Interviewer: The target is the bacterial excinuclease ABC subunit C, with this sequence: MFIVYILFSETIDMYYVGHTANIKDRLVRHNQGRSKSTKRGIPWRLMYSESFKTKPEAYQREMQIKKKKSRKYIENLINSSE

The starting binder is an antibody Fv: VH: EVKLHQSGAELVNPGASVKISCKAPGYNFKRSKIEWVKQRPGHGLEWIGEIRAGEGKTNYNEKFKDKATFTADTSSNTAYMQLSSLTSDDSAVYYCAKNQFDYWGQGTTVTVSS VL: DIELTQSPSSMYASLGERVTITCKASQDVKNNLNWFQQKPGKSPKTLIYHAEILFDGVPSRFSGSGSGQDYSLIISSLEFEDMGIYYCLQYRKNSATFGGGTKLELK

In silico complex, binder last:
């Protein structure tokens, strides 16, 4: 089971998109400053998750979301919670 | 522990209106979602609705659509809820909360005299 | 409208006991479920969000689990400060519902 997730940082007013096999562990690592790309935005809050059976499927979904380059698209995903 | 500051207690007459304020400090008030919650003794918590502070976009629980009105003032980082046509059923503690209930105000008691 | 049913409505437990409080939704809420603690005279405090994520500053003895319609809040070893009322909340499609609450009292 692999999870595509979206985090929000109120500190820098930004979203972060990633994937993981373990969302609890990944969120802790982000909030402990163990990831360079998210360090400046601590603390992060989980806003969205979507589950996949395989890592390639999760990765493709992550890239699909990132390619939109749209804050509005991300906010629509979060509000729909499907 | 409480990051939101609400206005003080209100004692009001039936049929009157009251306006409760909720100051939410922080430089990102414009991106905040402010939730409003009612708590009567013995009745638990009820969601009244929410406002997106910067856009002014509101979303009301249908039960409260004719009772509550939300506004927000980004220059003062303050959200407001007005309750109209007050009855004894409106006597409660009212809370504001920020960003899907992550942070809560201290509550504002409204007492409608009979 | 999504309804949340909490069980039990009240309970007594001893210090050090494992406590489990349940929340059943009338529909799948897709882990959009939060847990709150409210002590007498105080505002609610967030414990758990997204069914299983511990809110910052909340003691690790608190945990959340579940999926679909069935969710639980667990206190692994009850402490005196854990007395109060516990609420679940769901938020889907811009509509929020609280459970009826669970009053937790020490023996």
């Amino acid at each position: 089971m692999f999870i595509v997730y979206i985090l929000f940082s109120e500190t820098i007013d930004m979203y972060y998109v990633g994937h993981t096999a373990n969302i609890k562990d990944r969120l802790v690592r982000h909030n402990q400053g163990r990831s360079k790309s998210t360090k400046r935005g601590i603390p992060w809050r989980l806003m969205y998750s979507e589950s996949f059976k395989t890592k390639p499927e999760a990765y493709q979904r992550e890239m699909q979301i990132k390619k939109k380059k749209s804050r509005k698209y991300i906010e629509n995903l979060i509000n729909s919670s499907e | 522990e409480v990051k939101l500051h609400q206005s003080g207690a209100e004692l009001v007459n039936p049929g009157a209106s009251v306006k409760i304020s909720c100051k939410a400090p922080g430089y990102n008030f414009k991106r905040s979602k402010i939730e409003w919650v009612k708590q009567r003794p013995g009745h638990g918590l009820e969601w009244i609705g929410e406002i997106r502070a910067g856009e002014g976009k509101t979303n009301y629980n249908e039960k409260f659509k004719d009772k509550a009105t939300f506004t927000a003032d980004t220059s003062s980082n303050t959200a407001y809820m007005q309750l109209s046509s007050l009855t004894s059923d409106d006597s409660a503690v009212y809370y504001c909360a920020k960003n899907q209930f992550d942070y809560w105000g201290q509550g504002t008691t409204v007492t409608v005299s009979s | 409208d999504i309804e949340l049913t909490q069980s039990p409505s009240s309970m007594y437990a001893s210090l050090g006991e494992r406590v489990t409080i349940t929340c059943k939704a009338s529909q799948d809420v897709k882990n959009n479920l939060n847990w709150f603690q409210q002590k007498p005279g105080k505002s609610p405090k967030t414990l758990i969000y997204h069914a299983e994520i511990l809110f910052d500053g909340v003691p690790s003895r608190f945990s959340g689990s579940g999926s679909g319609q069935d969710y639980s809040l667990i206190i692994s070893s009850l402490e005196f400060e854990d007395m109060g009322i516990y609420y679940c909340l769901q938020y889907r499609k811009n509509s929020a519902t609280f459970g009826g609450g669970t009053k937790l009292e020490l023996k």

How does it sit on the target?

Designer: Both chains take part. H: and L: mark heavy- and light-chain residues, numbered sequentially along each chain, and residues without a prefix belong to the target. H:Tyr27 hydrogen-bonds to the backbone of Thr11, while H:Arg31 pairs with Asp13 and lies against the like-charged Arg71. H:Lys98 forms a salt bridge with Glu10, and H:Asp102 with Arg45.

L:Tyr49, L:His50 and L:Ile53 gather around Leu46, on a target strand. L:Glu52 pairs with Lys24, and L:Lys30 rests against Glu82. All structures and binding effects here are computed, with none tested by experiment.

Interviewer: Does H:Gln100 to Lys leave binding intact?

Designer: Yes, and it is predicted to improve it. The glutamine, in CDR-H3, only grazes Arg45 and Met47. Lysine hydrogen-bonds to the Met47 backbone and forms a salt bridge with Glu82, so its reach and charge seem to put an underused position to work. This mutant becomes the baseline, the design that later mutants build on and are compared with.

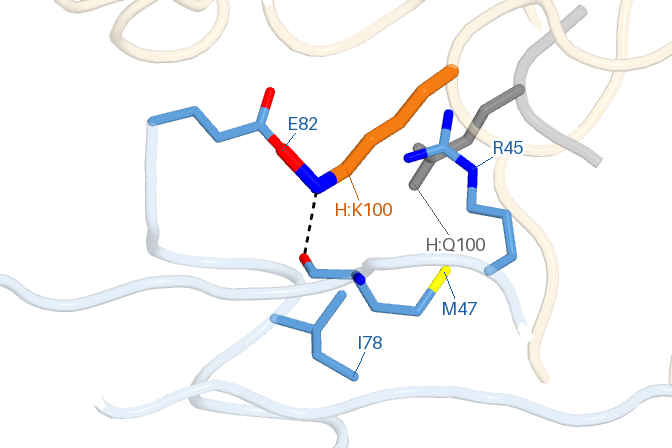
H:Gln100 to Lys beside Arg45, Met47, Ile78 and Glu82, with the old side chain gray, the new one orange and target residues blue. The close-ups each come from a single predicted structure, whose polar contacts are dashed; the text follows the consensus of the predictions, so the two can differ.

Interviewer: Which direction does affinity move with H:Arg31 to Ser?

Designer: Nowhere much, by prediction. In the baseline, this CDR-H1 arginine bridges to Asp13 and Glu75 but also presses against the positive Arg71. Serine hardly reaches any of them. Losing attraction and repulsion together may roughly cancel out. The baseline stays.

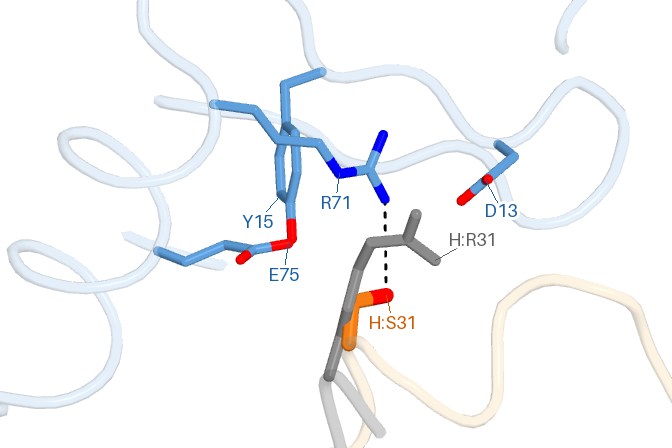
H:Arg31 to Ser with Asp13, Tyr15, Arg71 and Glu75.

Interviewer: Would H:Lys98 to Pro tighten or loosen the grip?

Designer: Loosen it, the model suggests. The CDR-H3 salt bridge to Glu10 disappears, and proline makes no lasting contact in its place. Proline could also constrain the loop's backbone. H:Lys33 gains a hydrogen bond to the Asn79 backbone, apparently too little to compensate, so H:Lys98 stays.

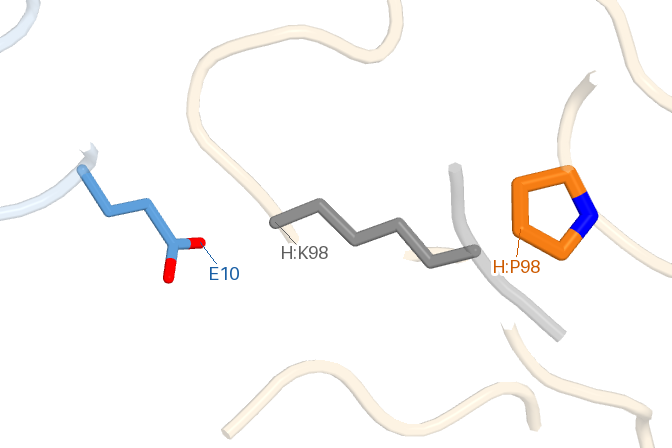
H:Lys98 to Pro near Glu10.

Interviewer: Do H:Lys100 to Arg and L:Ser95 to Thr together make the binder less effective?

Designer: No, it is predicted to be about equally effective. Arginine keeps the hydrogen bond to the Met47 backbone and adds one to the backbone of Ile78, but it gives up the Glu82 salt bridge and comes close to the positive Arg45. That looks like an even trade. Neither residue at L:95, in CDR-L3, holds a contact with the target. Neither substitution is kept.

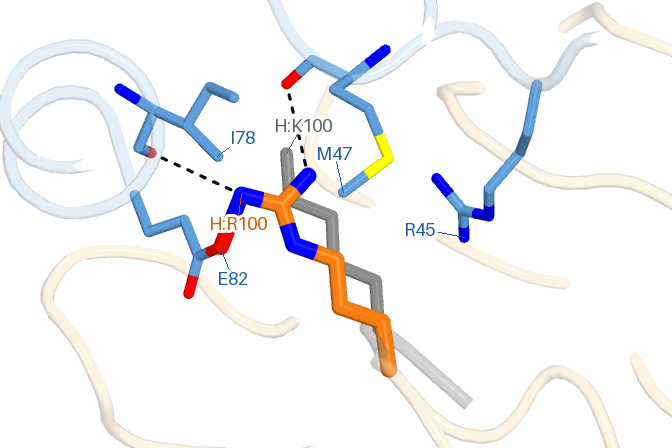
H:Lys100 to Arg among Arg45, Met47, Ile78 and Glu82.

Interviewer: What happens to affinity when L:Tyr49 to Phe is introduced?

Designer: Predicted affinity falls sharply. This framework tyrosine lies against Arg45 and Leu46 and hydrogen-bonds to the Leu46 backbone. Phenylalanine lacks only the hydroxyl, which suggests that this group helps fix the binder in place. The mutant has no reliable modelled placement, so its contacts are unknown. Tyrosine stays.

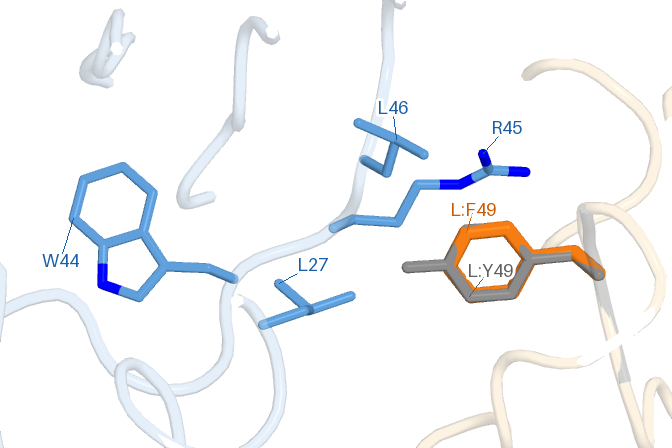
L:Tyr49 to Phe, laid onto the baseline pose, with Leu27, Trp44, Arg45 and Leu46.

Interviewer: Does L:Tyr49 to Glu leave binding intact?

Designer: No, it is predicted to impair it severely, and again the docking is uncertain. A negative charge might seem suited to Arg45, but glutamate has no ring to lay against these residues and normally cannot donate a hydrogen bond. It would also put a charge beside the hydrophobic Leu46. The baseline is unchanged.

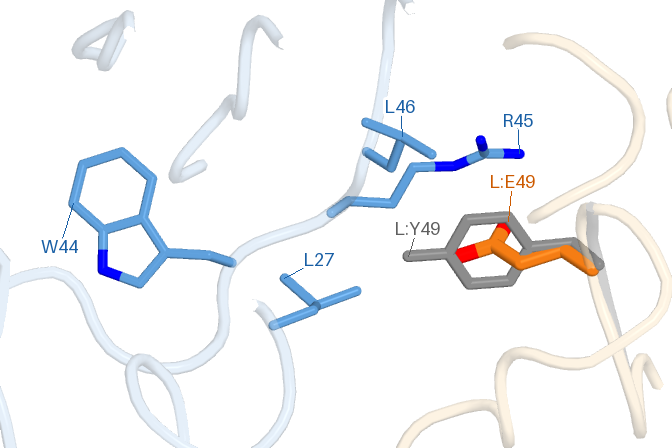
L:Tyr49 to Glu, overlaid on the baseline pose, beside Leu27, Trp44, Arg45 and Leu46.

Interviewer: Which way does affinity go with H:Arg52 to His plus H:Lys98 to His?

Designer: Downward, in the prediction. H:Arg52, in CDR-H2, rests on Asn79 and hydrogen-bonds to its backbone, whereas histidine only brushes it. At H:98, the shorter, mostly neutral histidine loses the Glu10 salt bridge. That echoes the proline mutant, but either substitution could contribute, and both are dropped.

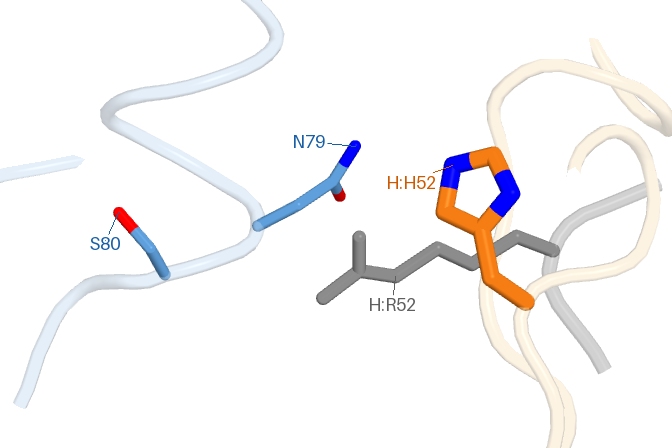
H:Arg52 to His next to Asn79 and Ser80.

Interviewer: Would L:Tyr49 to His tighten or loosen the grip?

Designer: Loosen it greatly, by prediction, with no trustworthy pose to inspect. Histidine is aromatic and can hydrogen-bond, but it is shorter and probably cannot reach the Leu46 backbone as tyrosine does. Together with Phe and Glu, it suggests that this position needs a ring with a hydroxyl at its far end. Tyrosine is retained.

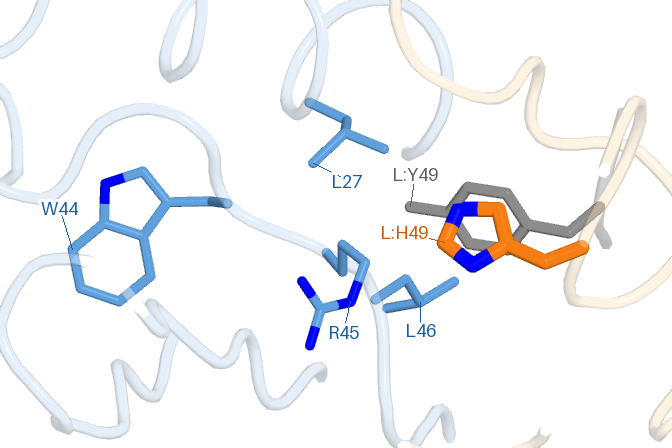
L:Tyr49 to His with Leu27, Trp44, Arg45 and Leu46.

Interviewer: Do H:Asp102 to Ile and L:Lys93 to Met render the binder less effective?

Designer: Yes, less effective in the model. Isoleucine removes the CDR-H3 salt bridge to Arg45. In CDR-L3, L:Lys93 lies against Glu82 and shares a backbone-to-backbone hydrogen bond with it, while methionine sits on Ser81 instead. Arg45 finds new partners in H:Tyr103 and L:Asp56, and H:Asn99 meets Met47, but these apparently fail to cover the losses. The cost cannot be divided between the substitutions, and neither is kept.

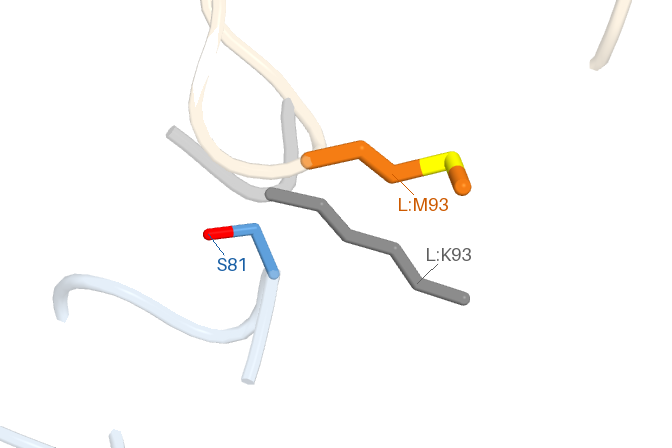
L:Lys93 to Met near Ser81, with the old binder laid onto the new pose.

Interviewer: What happens to affinity with H:Tyr27 to Glu and H:Glu55 to Leu?

Designer: Predicted affinity holds about steady. In this baseline, H:Tyr27 only skims Glu10, and its replacement makes no persistent contact. H:55, in CDR-H2, stays clear of the target as either residue. There seems to be little to lose and nothing gained, so the baseline stands.

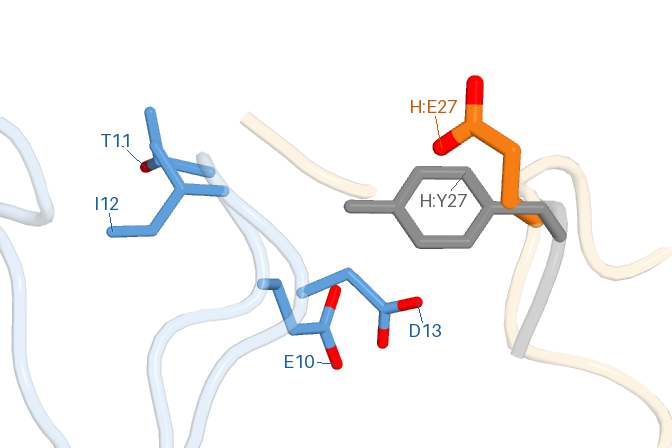
H:Tyr27 to Glu by Glu10, Thr11, Ile12 and Asp13.

Interviewer: Does H:Lys33 to His leave binding intact?

Designer: Yes, essentially untouched, the model says. The CDR-H1 lysine makes only glancing contact with Asn79, while histidine settles against it. That packing comes without a hydrogen bond and seems to add little. Lysine stays.

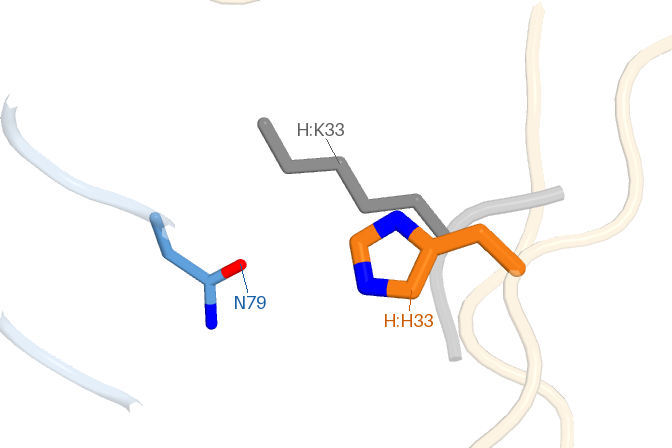
H:Lys33 to His beside Asn79.

Interviewer: Which direction does affinity move with L:Ile53 to Leu?

Designer: Upward, by prediction. In the baseline, this CDR-L2 isoleucine touches Leu27 and Leu46. Leucine keeps both and also reaches Lys24, on the same helix as Leu27. Branching farther from the backbone may fit this hydrophobic patch better. Elsewhere, H:Tyr27 gains a hydrogen bond to the Thr11 backbone and H:Asn28 one to Glu10, so the benefit may not be purely local. This is the new baseline.

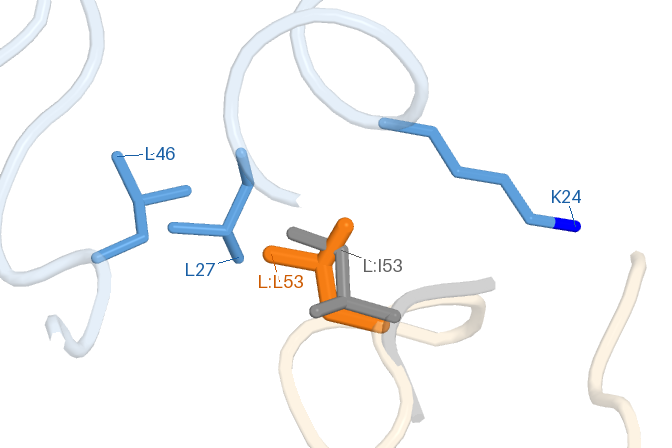
L:Ile53 to Leu against Lys24, Leu27 and Leu46.

Interviewer: Would H:Arg31 to Ser with H:Asn99 to Lys tighten or loosen the grip?

Designer: It is expected to loosen it. Serine gives up the salt bridges to Asp13 and Glu75, merely resting on Glu75. In CDR-H3, H:Asn99 hydrogen-bonds to Glu10, whereas lysine lies against Met47 instead. H:Tyr27 also loses contacts with Thr11 and Asp13, although H:Lys33 and H:Lys100 gain backbone hydrogen bonds to Asn79 and Met47, respectively. Serine alone is neutral on the earlier baseline, which casts suspicion on H:Lys99 without proving it responsible. The pair is dropped.

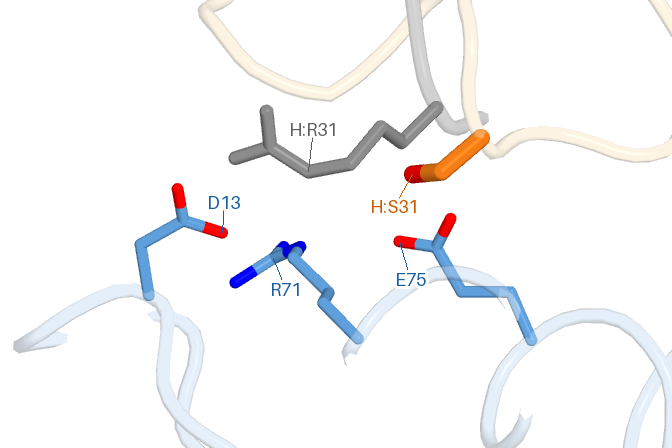
H:Arg31 to Ser with Asp13, Arg71 and Glu75.

Interviewer: Does H:Tyr27 to Gln make the binder less effective?

Designer: No, about equally effective, as modelled. In this baseline, the tyrosine hydrogen-bonds along the backbone from Glu10 to Asp13 and rests on Ile12 and Asp13. Glutamine keeps none of that, so the contacts don't explain the result. The tyrosine's contacts vary between models and may be less important than they look. The baseline remains.

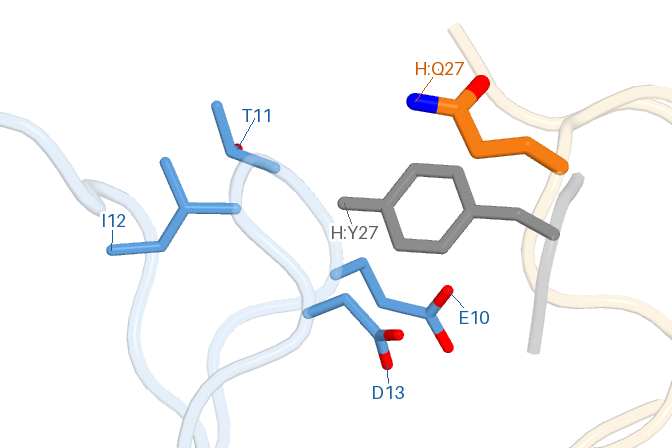
H:Tyr27 to Gln alongside Glu10, Thr11, Ile12 and Asp13.

Interviewer: What happens to affinity when H:Tyr27 to Lys and H:Arg31 to Ser come in together?

Designer: Predicted affinity rises. Lysine gives up the backbone hydrogen bonds but lies against Asp13, where a positive charge plausibly suits the acidic loop, though no salt bridge appears. Serine hydrogen-bonds to Glu75 and removes the like-charge contact with Arg71. H:Val2 also meets Glu10, and H:Asn28 meets Phe8. The pair may move positive charge to a more welcoming spot, but lysine is never tried alone, so the credit is shared. Both enter the baseline.

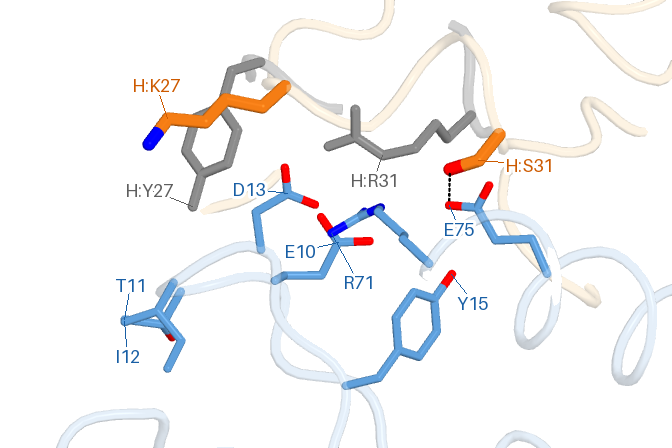
H:Tyr27 to Lys and H:Arg31 to Ser, with Glu10 through Asp13, Tyr15, Arg71 and Glu75.

Interviewer: Do H:Asn28 to Thr and L:Asp56 to Thr leave binding intact?

Designer: Yes, and they are predicted to improve it. In CDR-H1, H:Thr28 keeps the asparagine's contact with Phe8 and hydrogen bond to Glu10, and adds packing against Glu10 and Asp13. H:Ser31 now hydrogen-bonds to Asp13 and Arg71. In CDR-L2, L:56 rests on Pro43 either way, though an uncharged threonine may suit that nonpolar ring better. Their separate effects are unknown, and both are kept.

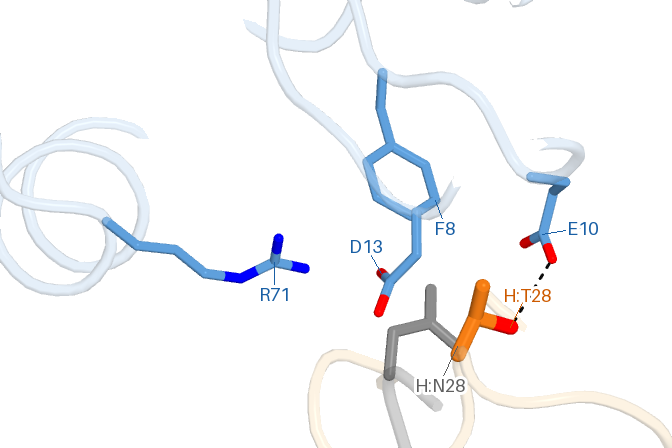
H:Asn28 to Thr with Phe8, Glu10, Asp13 and Arg71.

Interviewer: Which design comes out best overall?

Designer: That one. It carries H:Tyr27 to Lys, H:Asn28 to Thr, H:Arg31 to Ser, H:Gln100 to Lys, L:Ile53 to Leu and L:Asp56 to Thr. It is predicted to bind far better than the starting design, with a confidently modelled interface. Its sequence is: VH: EVKLHQSGAELVNPGASVKISCKAPGKTFKSSKIEWVKQRPGHGLEWIGEIRAGEGKTNYNEKFKDKATFTADTSSNTAYMQLSSLTSDDSAVYYCAKNKFDYWGQGTTVTVSS VL: DIELTQSPSSMYASLGERVTITCKASQDVKNNLNWFQQKPGKSPKTLIYHAELLFTGVPSRFSGSGSGQDYSLIISSLEFEDMGIYYCLQYRKNSATFGGGTKLELK

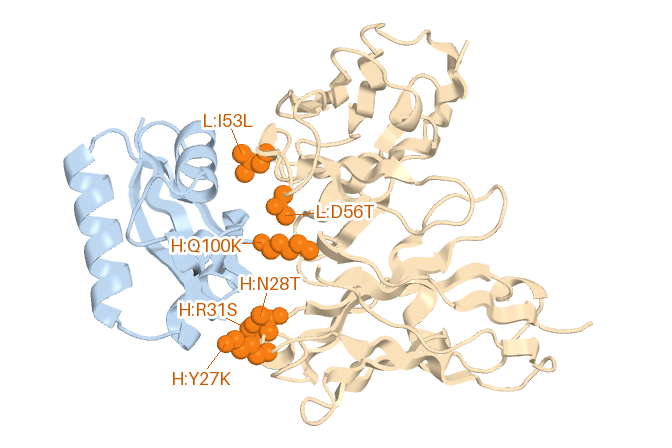
The whole final complex, with the target pale blue, the binder pale orange and side chains that differ from the start as orange spheres.

Interviewer: What does this target want from a binder?

Designer: The predictions favor tyrosine at L:49 above all, with its ring against Arg45 and Leu46 and a hydrogen bond to the Leu46 backbone. Beside it, they favor leucine at L:53 for the patch formed by Lys24, Leu27 and Leu46.

In CDR-H3, they favor complementary charges: H:Lys98 for Glu10, H:Lys100 for Glu82 and the Met47 backbone, and H:Asp102 for Arg45. Arginine at H:100 looks tolerable but no better. Around Phe8, Glu10, Asp13 and Arg71, they favor H:Lys27 with the small hydroxyl-bearing H:Thr28 and H:Ser31, plus L:Thr56 over at Pro43, though these gains come only in pairs.

They argue against replacing L:Tyr49, even with another aromatic residue, and against losing the H:Lys98 salt bridge. With less certainty, since each changes only alongside another residue, they also favor leaving H:Arg52, H:Asn99, H:Asp102 and L:Lys93 alone.